Biochemist: A tryptophan stands out among the strands that form this site on the head-tail adaptor protein from Bacillota. Our binder is a nanobody, numbered sequentially along its chain.

Target: MAKKIYDKPIIVQKIDEDTEKWKSIYTLHANVNKTRQGEEYLSAGAIQSKNKLTFEVRYFKKIEDIELNTQLYRILFNGNIYDIHDYDDYRYEHKNVRLLGVSQ

Starting nanobody: QVQLQESGGGLVQAGGSLRLSCAASGTSPDGTYDGWYRQAPGKQREWVAGITNEGIPVYADFVKGRFTISRDNAKNTVFLQMNSLKPEDTAVYYCNRRDLDGPSRNDPWGKGTQVTVSS

Structure prediction before any mutation:
Amino acid sequence: MAKKIYDKPIIVQKIDEDTEKWKSIYTLHANVNKTRQGEEYLSAGAIQSKNKLTFEVRYFKKIEDIELNTQLYRILFNGNIYDIHDYDDYRYEHKNVRLLGVSQ
Amino acid sequence: QVQLQESGGGLVQAGGSLRLSCAASGTSPDGTYDGWYRQAPGKQREWVAGITNEGIPVYADFVKGRFTISRDNAKNTVFLQMNSLKPEDTAVYYCNRRDLDGPSRNDPWGKGTQVTVSS
């Protein structure tokens, strides 16, 4: 059984460029994973592994704005702030979107 | 000087309730993301709940439904109402404030308040 579980709550924020204040715009449930994690990386760079996560969420039309505007968005998860460094809608099938978050 | 002071901890029987408070001074509540964390002996500190400056709460899976985070910006105070407490909730609870709108800076932590849940 290879089902993904989208059970981790995240908040997506967008900056209002006129006021320079961040606004919470989406509350989503994500499948969250570490990127490129292995035993060698964990033993040597555990602090670095806390810096990069992938957040996979269900697609919805408005999420597409993130793809060309990643600098205007960020993710709050587990008490940390993640800048979005990548947006991936696999083959543009509009099923799930994977966001690469790098902690501040 | 920036300070966070937790209070409201104590000893409670399983199934009981506690209300934690985090009073902040020397720092503005505007543009902050406030959170509660806990640390049990021999374990790493773990996130429990967070609340945005707009008042949007978020919870870790293990506490969802039992705890409620809230904030009173006029009093510069953040709360954690803890219901249906279990022995595994025993830990020192800390609050932390993150400034979402400012430049990178040291985010203050409180000194912690002990919560002990007996069976």
């Amino acid at each position: 059984m290879a089902k993904k579980i989208y059970d981790k709550p995240i908040i997506v924020q967008k900056i209002d460029e006129d006021t320079e204040k961040w606004k919470s715009i989406y509350t989503l449930h994500a499948n969250v994973n570490k990127t490129r994690q292995g035993e060698e990386y964990l033993s040597a760079g555990a602090i670095q592994s806390k810096n990069k996560l992938t957040f996979e969420v269900r697609y919805f039309k408005k999420i597409e704005d993130i793809e060309l505007n990643t600098q205007l968005y960020r993710i709050l998860f587990n008490g940390n702030i993640y800048d979005i460094h990548d947006y991936d809608d696999y083959r543009y099938e509009h099923k799930n979107v994977r966001l690469l978050g790098v902690s501040q | 000087q920036v300070q966070l002071q937790e209070s409201g901890g104590g000893l409670v029987q399983a199934g009981g309730s506690l209300r934690l408070s985090c009073a902040a001074s020397g720092t503005s509540p505007d543009g902050t993301y406030d959170g509660w964390y806990r640390q049990a002996p021999g374990k790493q500190r773990e996130w429990v709940a967070g609340i945005t400056n707009e008042g949007i709460p978020v919870y870790a899976d293990f506490v969802k439904g039992r705890f409620t985070i809230s904030r009173d910006n006029a009093k510069n105070t953040v709360f954690l109402q803890m219901n249906s407490l279990k022995p595994e909730d025993t830990a020192v609870y800390y609050c932390n404030r993150r400034d979402l709108d400012g430049p990178s800076r040291n985010d203050p932590w409180g000194k912690g308040t002990q919560v002990t849940v007996s069976s």

Structural biologist: That is the target's Trp22. Nearby strands carry Ile11, Ser24, Leu76 and Ile81, and a loop holds Asn78 and Gly79. All structures and outcomes here are computed, not measured.

Biochemist: The first trial changes the binder's CDR3 with Leu100→Glu and Asp101→Leu. What happens?

Structural biologist: Predicted binding is reduced. Leu100 originally rests against the target's Arg74 and Ile81, its backbone hydrogen-bonding to Arg74, while Asp101 bonds to Trp22's backbone. The variant has no reliable placement. Losing either the hydrophobic contact or the polar one could be responsible.

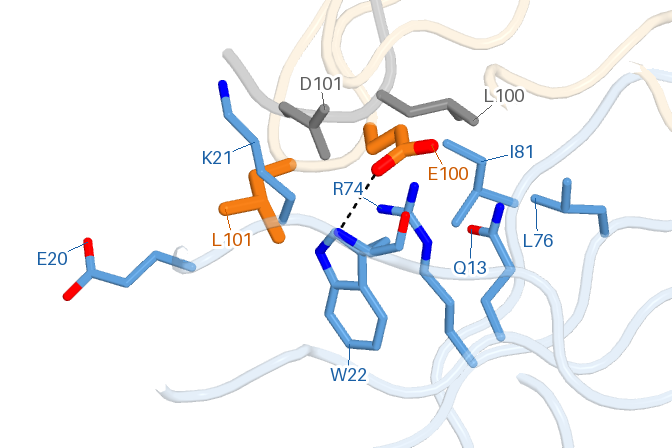
Leu100→Glu and Asp101→Leu near Trp22, Arg74 and Ile81, with old side chains gray, new ones orange and target residues blue. Throughout, dashed lines are the polar contacts of just the one model drawn; the description keeps to bonds found in a majority of the models.

Biochemist: What about Ile56→Thr in CDR2 with Arg98→Phe in CDR3?

Structural biologist: The predicted effect is strongly negative. Ile56 only grazes the target's Ile11, Ser24 and Thr27, whereas Arg98 hydrogen-bonds to Gly79's backbone. A phenylalanine side chain cannot do that, though the pair leaves the cause open, and the variant's position is uncertain.

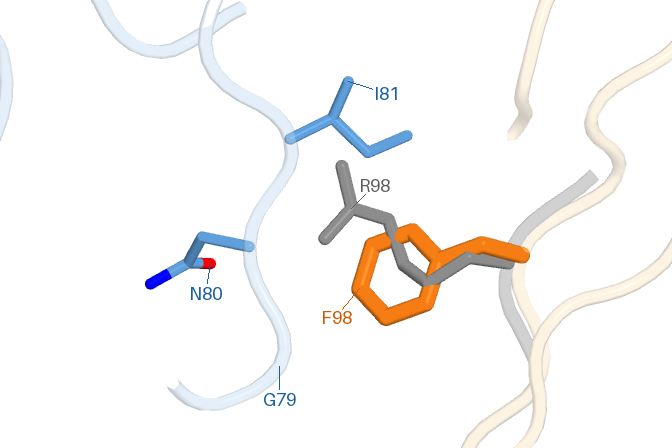
Arg98→Phe, laid onto the earlier pose, beside Gly79, Asn80 and Ile81.

Biochemist: And Arg98→Tyr alone?

Structural biologist: It is expected to be a much weaker binder, again without a dependable pose. Arginine's long, flexible hydrogen-bond donor probably reaches Gly79 in a way neither rigid ring can.

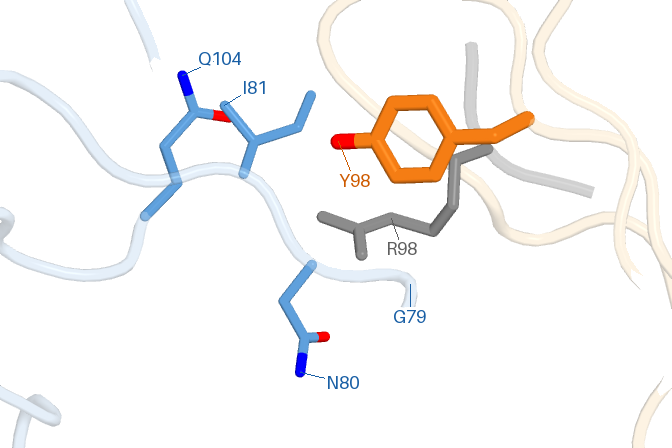
Arg98→Tyr near Gly79, Asn80, Ile81 and Gln104.

Biochemist: How does Thr52→Val in CDR2 fare?

Structural biologist: Predicted binding is improved, and this becomes the running best. Threonine skims the target's Ile11, Ser24 and Leu76; valine settles against Ile11. Replacing a hydroxyl with a methyl plausibly suits that hydrophobic neighbor. Elsewhere, the binder's Tyr33 gains a hydrogen bond to Gly79's backbone and leaves Leu76, while framework residues Tyr37 and Trp47 lose their Gly79 contacts.

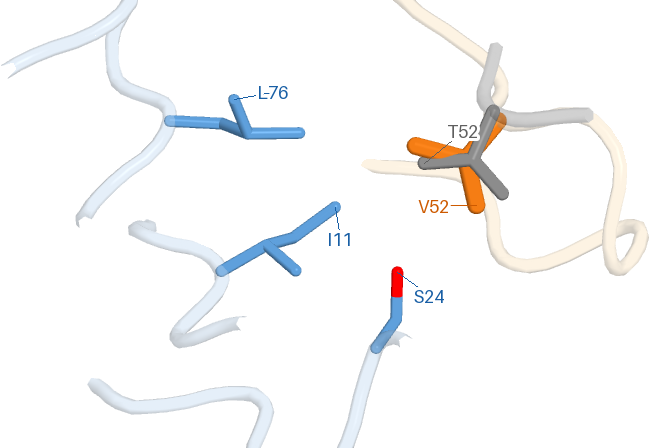
Thr52→Val beside Ile11, Ser24 and Leu76.

Biochemist: With Val52 in place, what about Tyr33→Trp in CDR1 plus Ile56→Thr?

Structural biologist: That is computed to be highly unfavorable. Tyr33 both lies against Gly79 and bonds to it, and the variant cannot be placed reliably. Tryptophan may be too bulky, but the substitution at lightly engaged Ile56 could contribute.

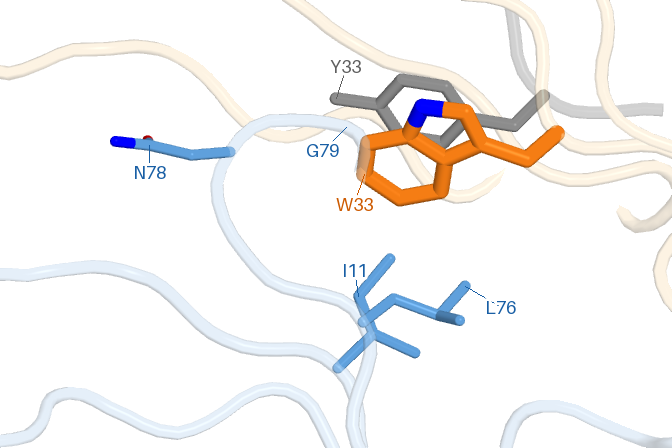
Tyr33→Trp near Ile11, Leu76, Asn78 and Gly79.

Biochemist: Suppose the substitution is just Tyr33→Asn.

Structural biologist: Predicted binding is greatly reduced, with no clear docking arrangement. Asparagine can form hydrogen bonds, but it is short and polar, and probably cannot cover Gly79 as the ring does.

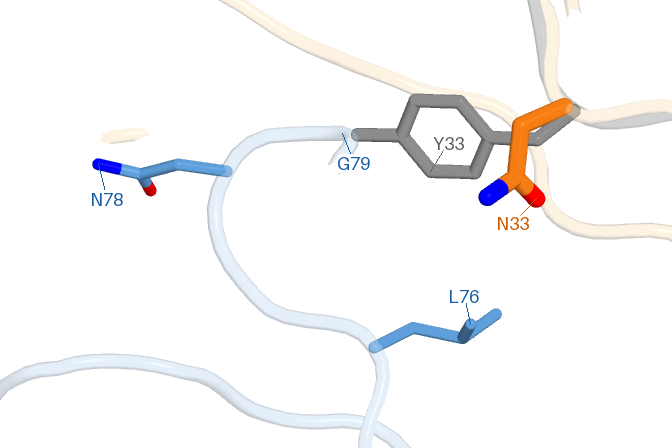
Tyr33→Asn, laid onto the earlier pose, near Leu76, Asn78 and Gly79.

Biochemist: What of Tyr33→Gln together with Asp101→Val?

Structural biologist: The predicted effect is large and negative, and the pose is unresolved. Glutamine removes the ring from Gly79. Valine removes a charge, since in the running best Asp101 leans on the target's Lys21 and forms a salt bridge with it. Either loss might matter.

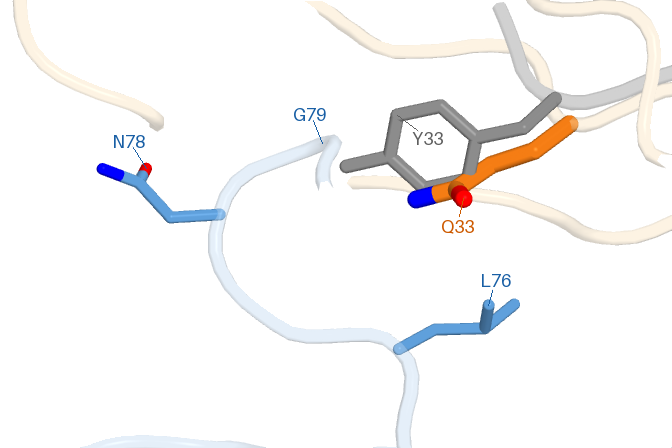
Tyr33→Gln near Leu76, Asn78 and Gly79.

Biochemist: What does Tyr59→Trp do in CDR2?

Structural biologist: It is computed to be very unfavorable. Both residues merely brush the target's Pro9, yet the binder shifts position. The larger ring may disturb its seating, but that faint contact does not explain the result.

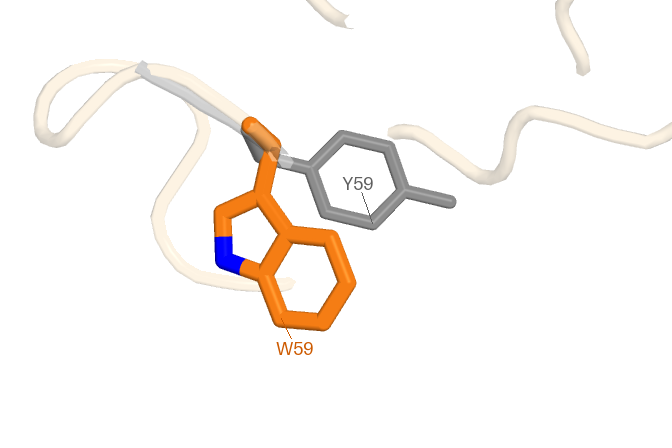
Tyr59→Trp, with no target residue close enough to be drawn.

Biochemist: And Tyr33→Arg?

Structural biologist: This is expected to be a far weaker binder, with no trustworthy placement. A flexible, charged side chain seems a poor replacement for the ring against Gly79, even though it can donate hydrogen bonds.

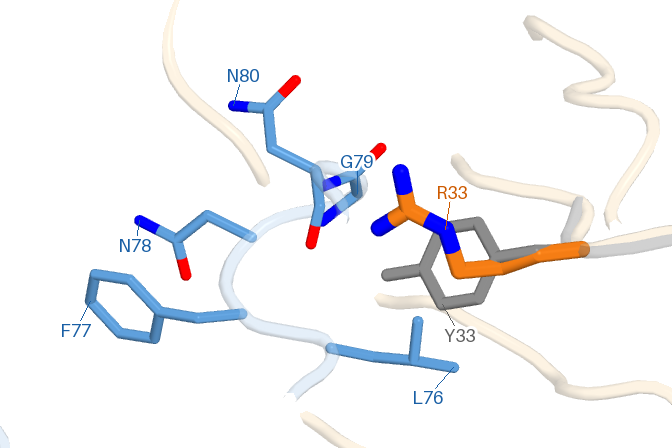
Tyr33→Arg, laid onto the earlier pose, near Leu76, Asn78, Gly79 and Asn80.

Biochemist: How about Ser104→Ala in CDR3?

Structural biologist: Predicted binding is essentially unchanged. Either residue only skims the target's Gln104, so the hydroxyl appears to add little. The running best keeps serine.

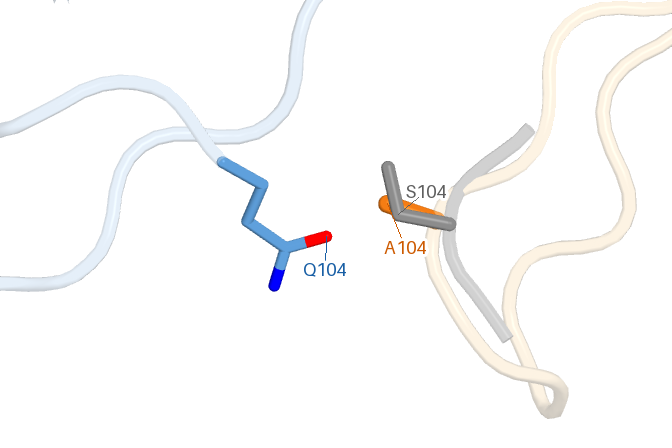
Ser104→Ala beside the target's Gln104.

Biochemist: What comes of Tyr59→Leu with Asp101→Ile?

Structural biologist: The predicted effect is sharply negative, and the binder's position becomes uncertain. Tyr59 has only its faint Pro9 contact to lose, while isoleucine cannot keep Asp101's salt bridge to Lys21. This trial alone cannot separate them.

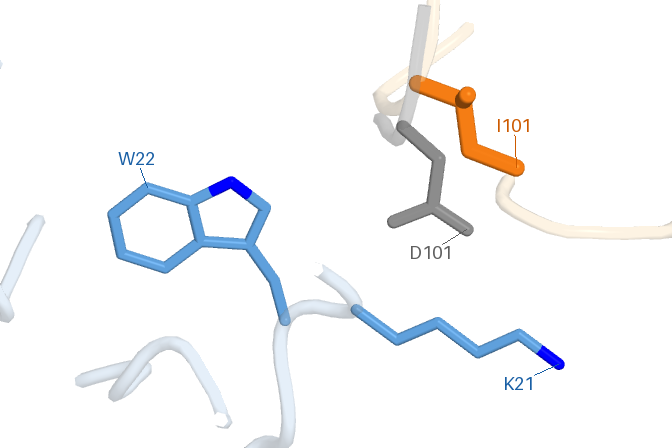
Asp101→Ile near Lys21 and Trp22.

Biochemist: And Glu54→Ala in CDR2?

Structural biologist: Predicted binding is severely reduced. Glu54 hydrogen-bonds to both the backbone and side chain of the target's Ser24. Alanine's methyl can do neither, which probably explains why no convincing pose emerges.

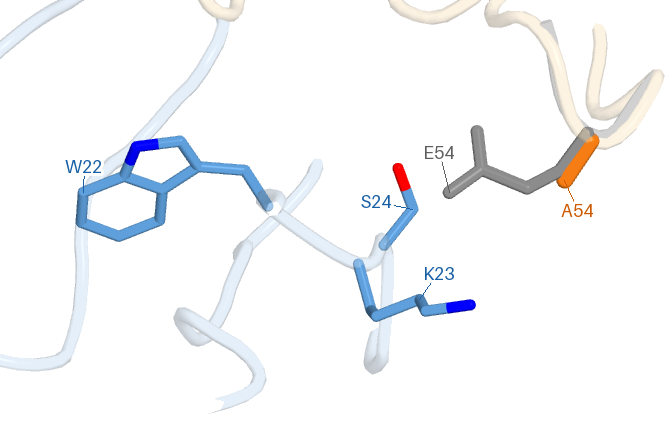
Glu54→Ala near Trp22, Lys23 and Ser24.

Biochemist: What does Tyr59→Leu do by itself?

Structural biologist: The predicted effect is neutral, so tyrosine stays. Leucine brushes Pro9 just as lightly. That points to Asp101→Ile as the likely problem in the earlier pair.

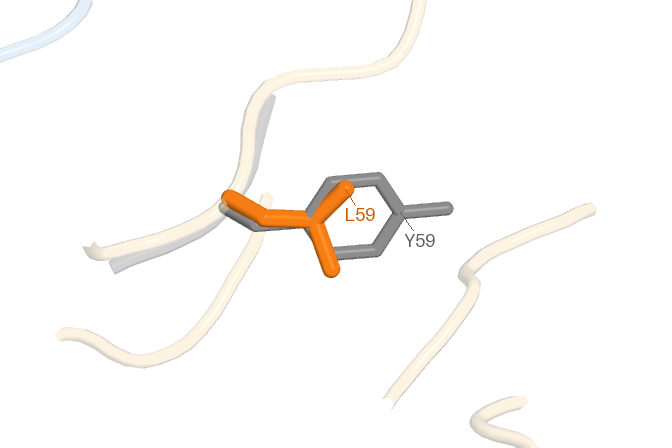
Tyr59→Leu, with no target residue near enough to be drawn.

Biochemist: How does Tyr33→Trp fare with Val52→Ile?

Structural biologist: The pair is computed to be strongly unfavorable, with no settled pose. Both substitutions add bulk where the binder already meets the target, at Gly79 and Ile11 respectively. Crowding is plausible, though neither is tested alone.

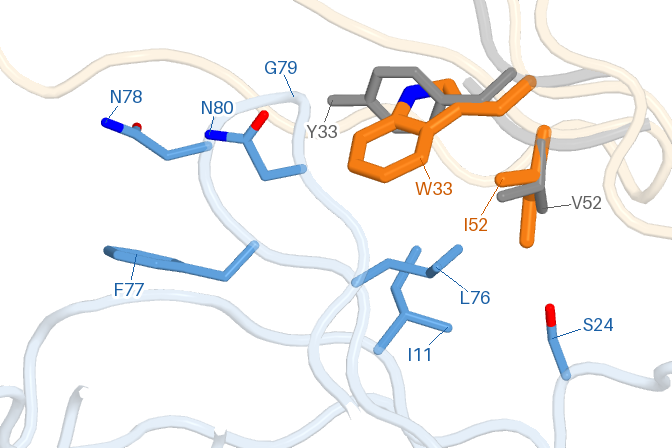
Tyr33→Trp and Val52→Ile near Ile11, Ser24, Leu76 and Gly79.

Biochemist: What about Ile56→Leu and Asp101→Leu?

Structural biologist: Predicted binding is heavily reduced, and placement is unreliable. The first reshapes a marginal contact; the second removes the charge facing Lys21. I suspect the second, since every variant lacking Asp101 fares poorly, although each also carries another substitution.

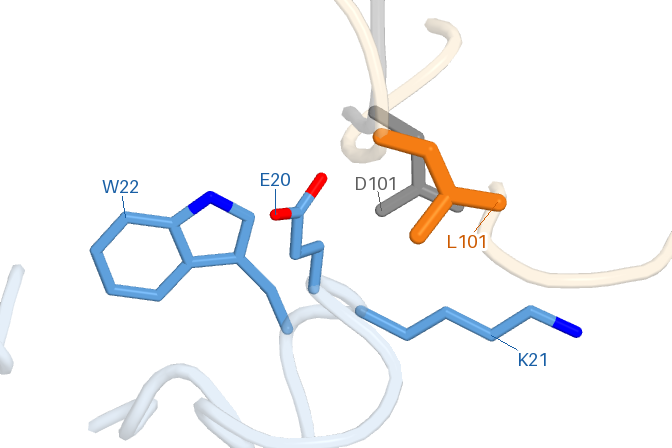
Asp101→Leu near Glu20, Lys21 and Trp22.

Biochemist: And Glu54→Leu?

Structural biologist: It is expected to be a much weaker binder, without a credible pose. Leucine offers more bulk than alanine but still cannot hydrogen-bond to Ser24, suggesting that the polar end of glutamate is what counts.

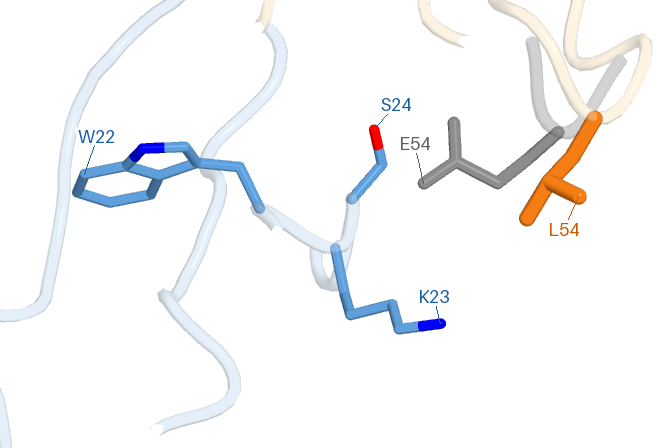
Glu54→Leu near Trp22, Lys23 and Ser24.

Biochemist: What happens with Ile56→Val and Tyr59→Phe?

Structural biologist: The predicted effect is negative. Valine still grazes Thr27 but no longer reaches Ile11 or Ser24, and phenylalanine keeps the faint Pro9 contact. The binder's Glu54 also loses its bond to Ser24's side chain, which may explain the decline, though I cannot assign it to either substitution.

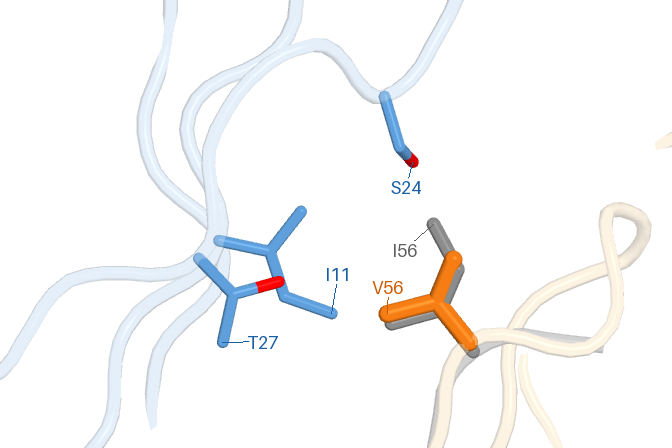
Ile56→Val near Ile11, Ser24 and Thr27.

Biochemist: How about Asp30→Glu and Gly31→Gln in CDR1?

Structural biologist: That is computed to be favorable, and both join Val52 in the running best. Asp30 forms a salt bridge with Lys21 in the starting design, but by now has no steady contact, and neither does glutamate. Gln31 lightly touches Lys21 and Trp22, which glycine does not. The framework's Asp61 also no longer sits close to the target's like-charged Asp7. Added contact and less repulsion may help, but neither substitution can take sole credit.

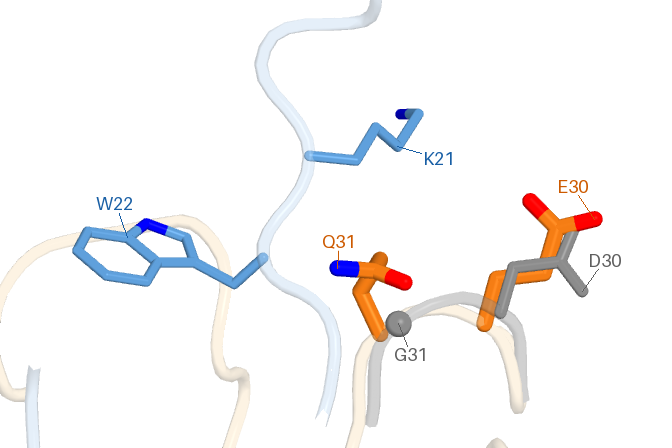
Asp30→Glu and Gly31→Gln near Lys21 and Trp22.

Biochemist: And Tyr33→Leu with Gly102→Asn in CDR3?

Structural biologist: Predicted binding is about the same, so neither is kept. Tyr33 now lies against Gly79 without its hydrogen bond, and leucine contacts both Gly79 and Leu76. Asn102 loses glycine's slight contact with the target's Gln104, while the binder's Pro103 comes to rest on Ile81 and Gln104. Position 33 may chiefly need a hydrophobic side chain of suitable size, although the new Pro103 contacts could mask a cost.

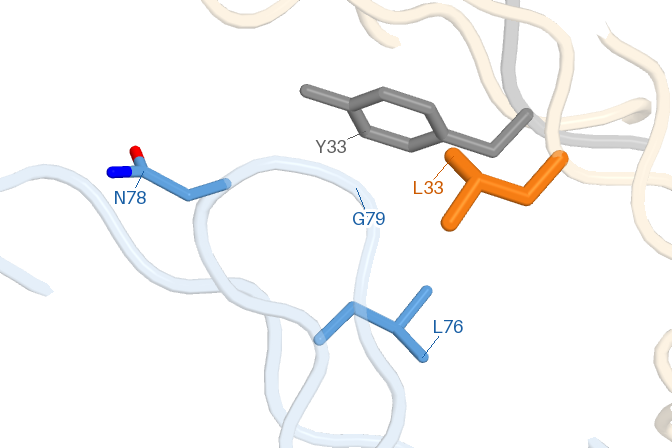
Tyr33→Leu near Leu76, Asn78 and Gly79.

Biochemist: Which design comes out best overall?

Structural biologist: The one carrying Asp30→Glu, Gly31→Gln and Thr52→Val. It is expected to be a far stronger binder than the start, with moderate confidence in its modelled interface.

Final nanobody: QVQLQESGGGLVQAGGSLRLSCAASGTSPEQTYDGWYRQAPGKQREWVAGIVNEGIPVYADFVKGRFTISRDNAKNTVFLQMNSLKPEDTAVYYCNRRDLDGPSRNDPWGKGTQVTVSS

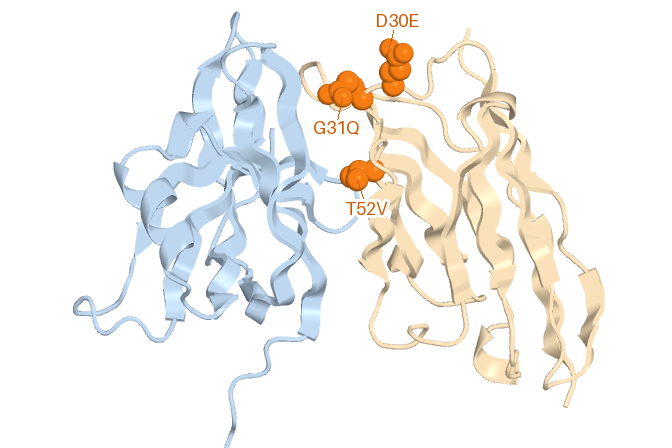
The whole final complex, with the target pale blue, the binder pale orange and side chains that differ from the start as orange spheres.

Biochemist: So what does this target want from a binder?

Structural biologist: The predictions favor hydrophobic contact with its strands, held by well-placed hydrogen bonds. In the final design, the binder's Val52 meets Ile11, Val58 covers Pro9 and Ile11, and Leu100 lies on Leu76 and Ile81 while its backbone bonds to Arg74. Tyr33 covers Gly79, where leucine may also serve. From the framework, Trp47 rests on Pro9 and Asn78, and Tyr37 bonds to Asn78's backbone, though neither these two nor Val58 is varied.

On the polar side, they favor glutamate at binder position 54 for Ser24, and arginine at 98, which bonds to Gly79 and Asn80 and lies along Ile81. Glu30 and Gln31 are favored as a pair, and Asp101 seems worth keeping, although it is not among the main final contacts. They argue against nonpolar replacements at 54 and probably 101, aromatic rings at 98, tryptophan at 59, and asparagine, arginine and probably glutamine or tryptophan at 33.